The target is a DUF4250 domain-containing protein from a Bacteroidales bacterium. Its site is mostly helical, a hydrophobic patch bordered by charged side chains. The binder is an antibody Fv.

Target: MKTKDDAYAAFERLMNEKEIFRDETLSFEDICAEAGADPEELEKRLIAELGYRGEELVSAYRRIEKVP

Starting design: VH: QVQLQQSGPELVKPGASVKISCKASGYTFTDYQMSWVKQRPGEGPEWIGRILPEDGWTSSTGKFKDKATLTADKSSNTAYIHLSSLTSEDSAVYFCAREGEGYSLDYWGQGTTLTVSS VL: DIQMTQSPASLSASVGEAVTITCRLSENIYTYLAWYQQKQGKSPQLLVYRTSNLAEGVPSRFSGSGSGTQFSLKINSLQPEDFGTYYCQHYKLITLTFGGGTKLEIK

The two are predicted to dock like this:
Amino acid sequence: MKTKDDAYAAFERLMNEKEIFRDETLSFEDICAEAGADPEELEKRLIAELGYRGEELVSAYRRIEKVP
Amino acid sequence: QVQLQQSGPELVKPGASVKISCKASGYTFTDYQMSWVKQRPGEGPEWIGRILPEDGWTSSTGKFKDKATLTADKSSNTAYIHLSSLTSEDSAVYFCAREGEGYSLDYWGQGTTLTVSS
Amino acid sequence: DIQMTQSPASLSASVGEAVTITCRLSENIYTYLAWYQQKQGKSPQLLVYRTSNLAEGVPSRFSGSGSGTQFSLKINSLQPEDFGTYYCQHYKLITLTFGGGTKLEIK
Repeated sequence: MKTKDDAYAAFERLMNEKEIFRDETLSFEDICAEAGADPEELEKRLIAELGYRGEELVSAYRRIEKVP
Repeated sequence: QVQLQQSGPELVKPGASVKISCKASGYTFTDYQMSWVKQRPGEGPEWIGRILPEDGWTSSTGKFKDKATLTADKSSNTAYIHLSSLTSEDSAVYFCAREGEGYSLDYWGQGTTLTVSS
Repeated sequence: DIQMTQSPASLSASVGEAVTITCRLSENIYTYLAWYQQKQGKSPQLLVYRTSNLAEGVPSRFSGSGSGTQFSLKINSLQPEDFGTYYCQHYKLITLTFGGGTKLEIK
């Protein structure tokens, strides 16, 4: 497992650079696995920092990118 | 031409609530997300959150989730921010801004000055 | 937490000079960067989006560049109307964050 900071950065890279959210077959847990992140630990951080649960964050990316 | 026209300045007492409006024209209101930004005197801008007017979906930072409520009225092309339980820390200029490419804010309202004074 | 540092905090320059303002992230987050100009008492105005694209109507003396952890706004041949405060902005997991600003003053 990567450190918590490394796992967060890997998740951000997958979402922002690779745009992994566009693959609608992948759940939050699937994306965490690709990032080497513990989904429970990452979700706690996302709730604390952004106010989103993991699936809510993925859904938010998909909604934003559908609107021009 | 894109224009965002905000409601006028507000002077309120601590503990009160206020609702600031942002009327959009010159583009299809439901096609773009609308952001709200706070700026205290002498400080840089601080992003509050956004709304997608088509269905009312919002996201905001945790700092503002209990302070600010974002809404939109599609029939009047108007976005709103409702600020509650006001304190002196809420005194600032509040801007609406349209989200454009690359998560940039491409057009801004003129700003609404909120003063919370006892 | 990702820290964003804008430098310098202020600078003075003469009309006709070139200046460079930087925005540094504490780690690479693979993000777009935007730049804004704000004149006192006015709202910010978009200058650059997606790191290097000039917004409509922005003079070609402005240019943006960078990648990874360091991004720059360059203004060639300063004009009187260029004085003001400049802000960078990035997003982090759909949250927008602004830099602390660079005040550009007449020397």

Binder residues are marked HC (heavy chain) or LC (light chain), and unmarked residues are the target's. Numbering is sequential along each chain. All structures and outcomes here are model predictions, and experiments might disagree.

At the start, LC L93 and LC I94 cover the patch formed by Y8, F11, L50, Y52, L57, Y61 and I64. LC Y30 rests on R13 and E17, while the heavy chain gathers around R63 and I64.

## Mutant 1

LC Y30H, scored against the target: a predicted gain in affinity. LC Y30 only packs on R13 and E17. Histidine keeps both, reaches E12, and hydrogen-bonds to E17 and, through its backbone, to N16. Meanwhile, the LC K92 salt bridge moves from E49 to E12. The smaller, polar ring probably suits this charged edge better. This mutant becomes the baseline.

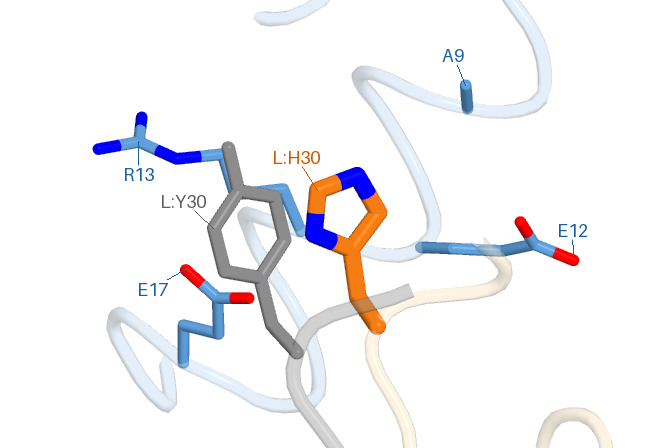
LC Y30H, with the old side chain in gray, the new one in orange and target A9, E12, R13 and E17 in blue. These views use one predicted model apiece and draw its polar contacts as dashes; the text follows the consensus of the predictions, so the two can differ.

## Mutant 2

HC Y103D + LC I29A + LC L93I yields a much looser predicted binder. The model cannot place it reliably, so its contacts are unknown. In the baseline, HC Y103 packs on I64 and hydrogen-bonds to E65, LC I29 touches E12, and LC L93 fills the patch. An aspartate near E65 could be repelled, but no substitution is isolated. The baseline stays.

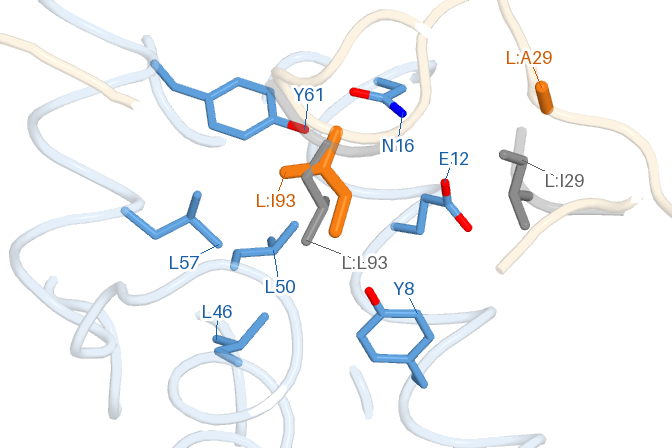
LC L93I and LC I29A among Y8, E12, N16, L50, L57 and Y61.

## Mutant 3

LC Y91F + LC K92H vs. the baseline (predicted binding): advantage to the mutant. LC Y91 merely grazes N16, whereas phenylalanine packs on Y61 and I64. LC H92 replaces the lysine's salt bridge to E12 with a hydrogen bond and packs on Y8, E12 and L50. HC G62 and HC K65 gain hydrogen bonds to the backbone of L50 and G51, though LC H30 loses some contacts. Better hydrophobic packing may explain the joint gain, and both substitutions carry forward.

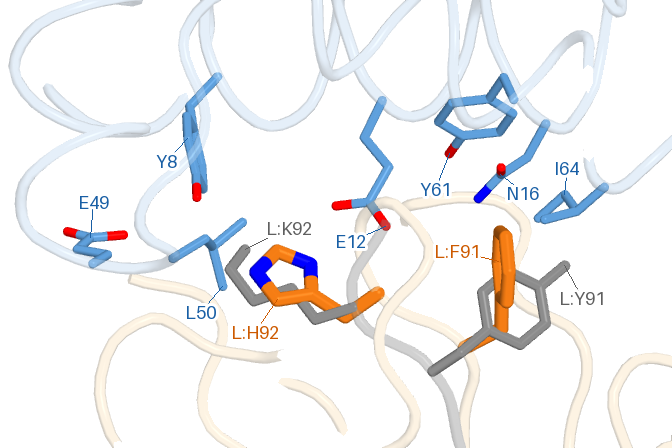
LC K92H and LC Y91F with Y8, E12, N16, L50, Y61 and I64.

## Mutant 4

For HC Y103G + LC I29T + LC I94V, predicted binding moves sharply downward. No dependable binding mode emerges. Glycine removes the ring that meets I64 and E65, threonine makes the contact with A9 and E12 more polar, and valine shortens the side chain lying on Y52, L57, A60, Y61 and I64. Lost packing is a plausible cause, and the baseline is kept.

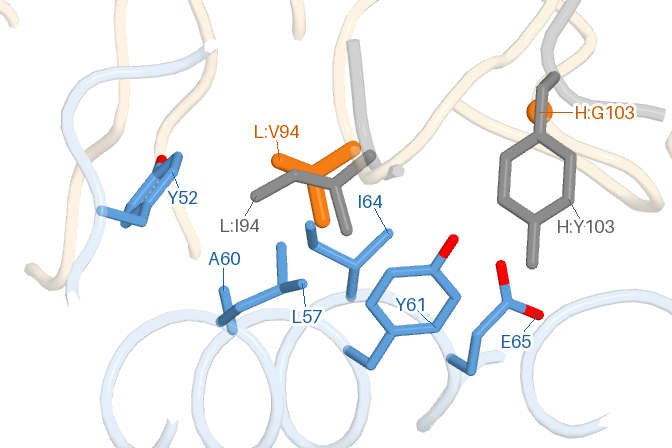
LC I94V and HC Y103G beside Y52, L57, A60, Y61, I64 and E65.

## Mutant 5

HC S59R + LC T31S + LC F91L is expected to weaken the complex greatly. HC R59 does more than the serine, packing on Y52, forming a salt bridge with E56 and hydrogen-bonding to the L50 and G51 backbone. However, HC G62 and HC K65 lose their bonds to that stretch, and LC L91 gives up packing on Y61 and I64. LC S31 loses a marginal touch on N16. The losses apparently outweigh the arginine's contacts, and the baseline stands.

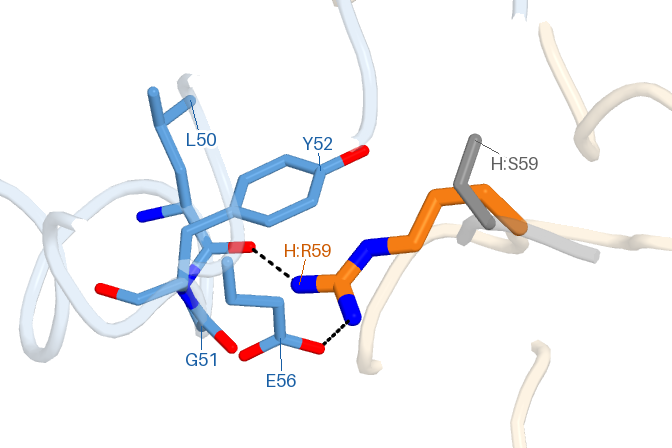
HC S59R with L50, G51, Y52 and E56.

## Mutant 6

It seems from the model that HC D55Q + LC N28Y + LC F91I binds far less strongly than the baseline, which stays. Its placement is too uncertain to read. Glutamine lacks the charge that pairs HC D55 with R63, isoleucine removes the ring on Y61 and I64, and tyrosine adds bulk where the LC N28 backbone bonds to R13. Any of these could contribute.

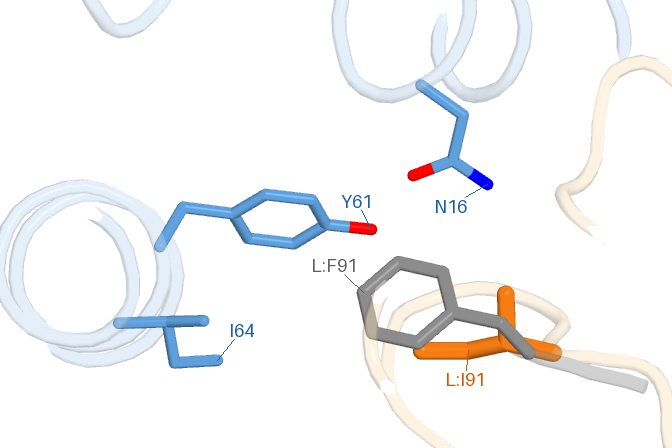
LC F91I near N16, Y61 and I64.

## Mutant 7

HC Y32W + HC D55A, scored against the target: a predicted loss in affinity. HC Y32 has no lasting contact, and tryptophan only brushes V67. HC A55 loses the salt bridge to R63, which is the likelier cause. Neither substitution is kept.

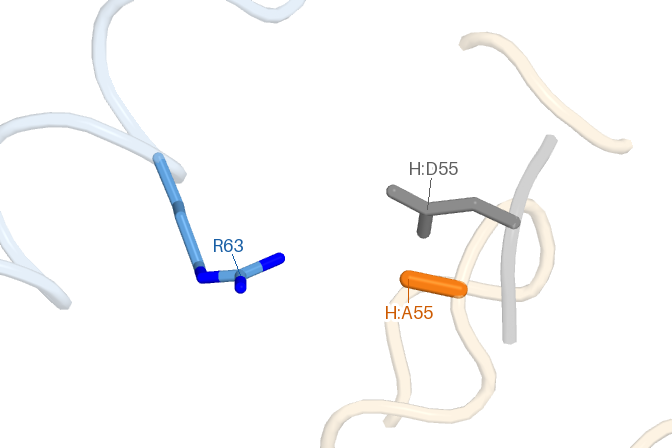
HC D55A facing R63.

## Mutant 8

HC D31S + HC D55N + LC T95I yields a far looser binder in the model. HC position 31 has no stable contact before or after. HC N55 resembles aspartate in shape but is neutral, and scarcely meets R63. LC I95 trades the threonine's packing on Y52 for a faint touch on L50, and LC I29 loses A9 and N16. These losses probably add up, and the baseline remains.

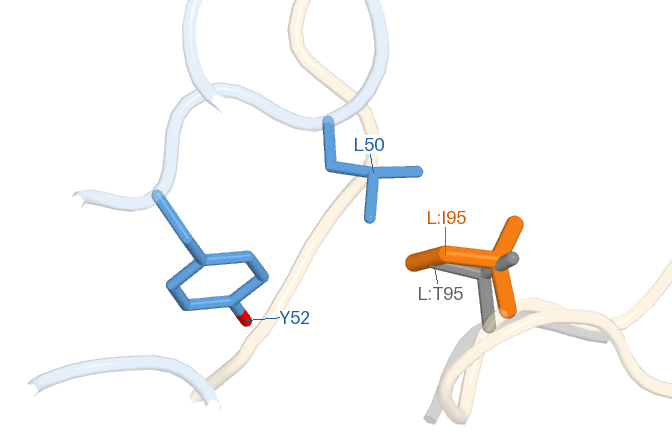
LC T95I next to L50 and Y52.

## Mutant 9

HC D31E + HC Q33L + LC T31R vs. the baseline (predicted binding): about a tie. HC L33 exchanges the glutamine's hydrogen bond to the I64 backbone for packing on I64 and V67. HC E31 just reaches V67 and P68, while LC R31 loses the threonine's slight contact with N16. These small trades may cancel. The baseline is unchanged.

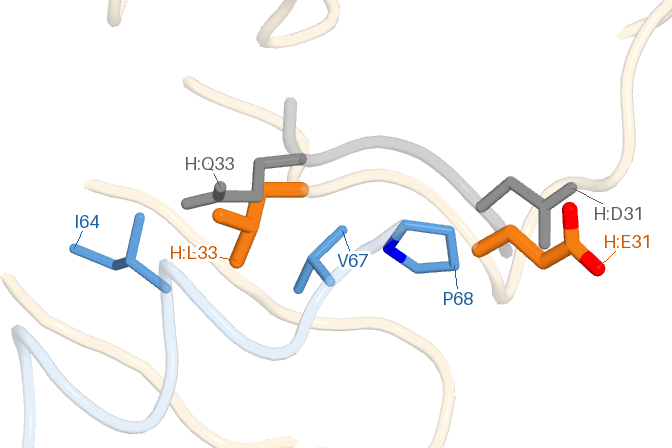
HC Q33L and HC D31E with I64, V67 and P68.

## Mutant 10

For HC Q33A + LC T51D + LC L93G, predicted binding moves upward. LC G93 gives up the leucine's packing on Y8, F11, E12, L50 and L57, and its backbone hydrogen bond shifts from E12 to Y61. HC A33 loses the bond to I64, and LC position 51 stays out of contact.

Elsewhere, the LC D1 backbone bonds to E49, LC E27 forms a salt bridge with R45, and LC H30 regains R13, while HC G62 and HC K65 let go. Removing bulk may let the light chain settle differently, though the contacts alone do not explain the gain. All three substitutions join the baseline.

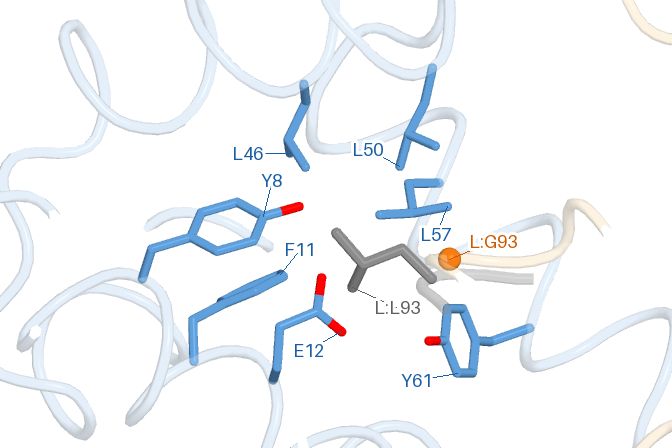
LC L93G among Y8, F11, E12, L50, L57 and Y61.

## Mutant 11

HC R50S + HC D55E + LC F91H is expected to weaken the complex severely. The model finds no convincing way to dock it. Serine shortens a side chain that packs on I64, glutamate keeps the charge facing R63 but lengthens its reach, and histidine puts a polar ring where LC F91 now packs on N16. Their effects cannot be separated, and the baseline holds.

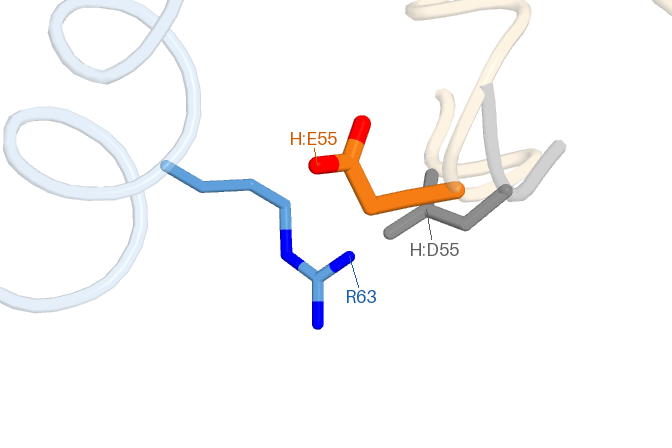
HC D55E and R63, with the mutant laid onto the earlier design's pose.

## Mutant 12

It seems that HC W57F + LC H30P + LC G93L binds much less strongly than the baseline in the model. HC F57 keeps A60 and R63 but loses the tryptophan's contact with I64. LC P30 still packs along the helix but cannot hydrogen-bond to E17. LC L93 recovers much of its old packing, while the bond to Y61 and the LC E27 salt bridge with R45 disappear. Refilling the patch does not rescue this combination, and the baseline stays.

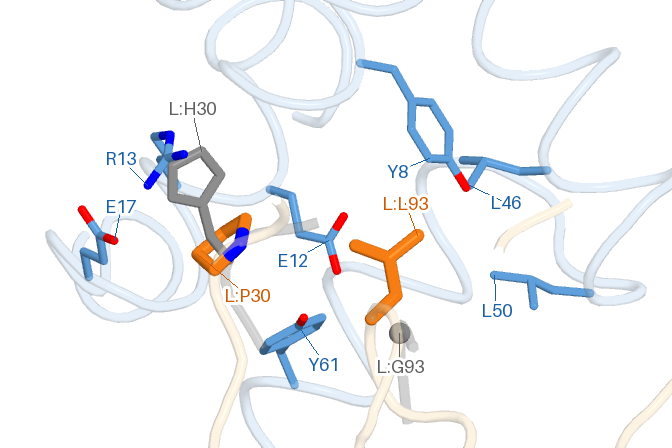
LC H30P and LC G93L with Y8, E12, R13, E17, L50 and Y61.

## Mutant 13

HC D55P, scored against the target: a predicted loss in affinity. The salt bridge with R63 shrinks to a glancing contact. This lone substitution supports a role for the charge pair, although proline may also strain the loop. HC D55 is retained.

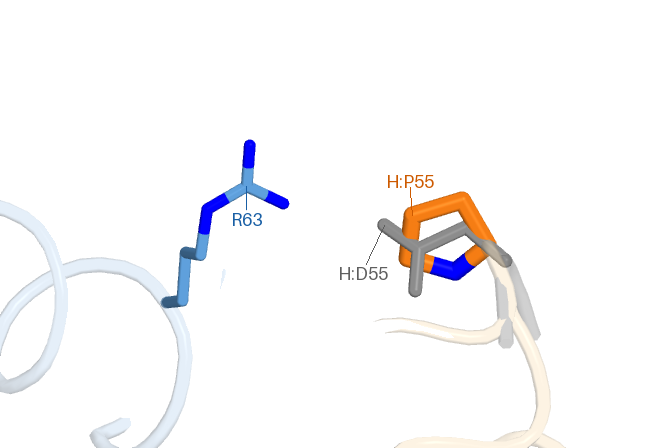
HC D55P facing R63.

## Mutant 14

HC E54D + HC E101T + LC L33I yields a tighter predicted binder. HC D54 lightly touches K66, where the glutamate has no steady partner. The other two positions are out of contact before and after, so contacts explain little. Subtle changes in loop shape or charge are possible. All three carry forward.

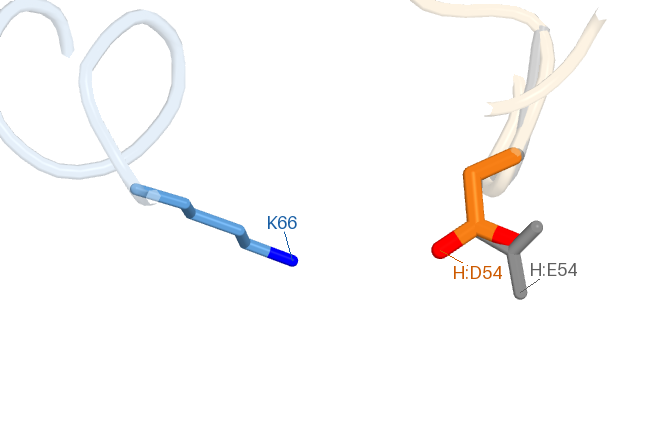
HC E54D near K66.

## Mutant 15

HC L52Y + LC I94M vs. the baseline (predicted binding): advantage to the baseline, which is kept. HC Y52 preserves the leucine's packing on R63 and adds a hydrogen bond to K66, and HC D31 gains a salt bridge there. LC M94 covers the same residues as isoleucine. However, HC Y103 loses its bond to E65, and LC D1 its bond to E49. Those losses or methionine's flexibility might be responsible.

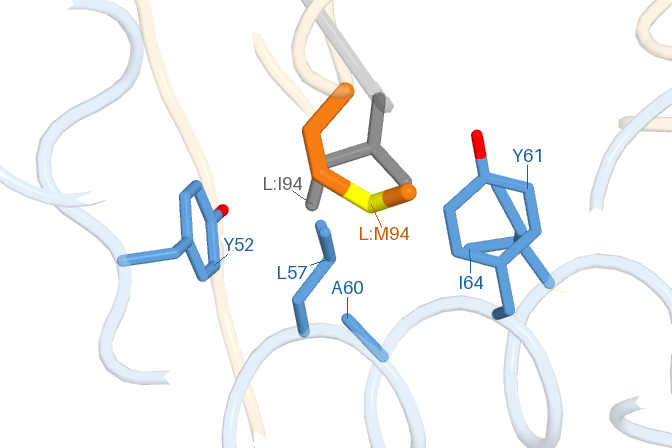
LC I94M against Y52, L57, A60, Y61 and I64.

## Best design and target preferences

Mutant 14 is the best design, with a confidently modelled interface and far better predicted binding than the start. It carries HC Q33A + HC E54D + HC E101T + LC Y30H + LC L33I + LC T51D + LC Y91F + LC K92H + LC L93G.

Final design: VH: QVQLQQSGPELVKPGASVKISCKASGYTFTDYAMSWVKQRPGEGPEWIGRILPDDGWTSSTGKFKDKATLTADKSSNTAYIHLSSLTSEDSAVYFCAREGTGYSLDYWGQGTTLTVSS VL: DIQMTQSPASLSASVGEAVTITCRLSENIHTYIAWYQQKQGKSPQLLVYRDSNLAEGVPSRFSGSGSGTQFSLKINSLQPEDFGTYYCQHFHGITLTFGGGTKLEIK

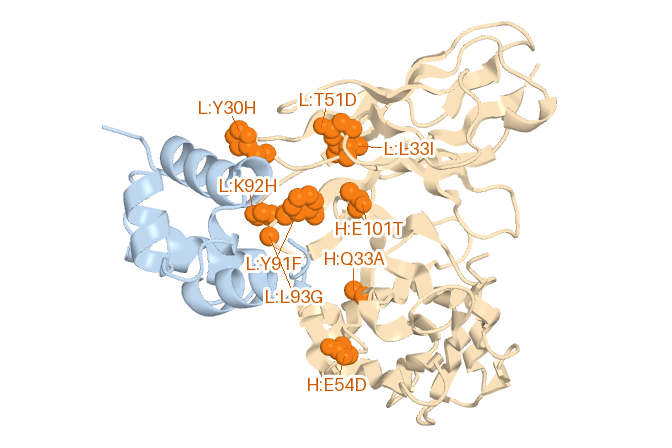
The whole final complex, with the target in pale blue, the binder in pale orange and side chains that differ from the start as orange spheres.

The predictions favor polar rings along the target's charged edge, with LC H30 at R13, N16 and E17, and LC H92 at Y8, E49 and L50. On the hydrophobic patch they favor LC I94, preceded by a small LC G93 whose backbone bonds to Y61, with phenylalanine at LC position 91. On the heavy chain they favor HC D55 opposite R63, and the large aromatics HC W57 and HC Y103 around I64. The evidence is most direct for LC H30 and HC D55, since the other substitutions come in groups.

Replacing HC D55, shrinking the heavy-chain aromatics, or putting an aliphatic or histidine side chain at LC position 91 always accompanies weaker predicted binding, so these are best avoided. Extra contacts, whether from HC R59 or HC Y52, offer no assured gain when established ones are lost.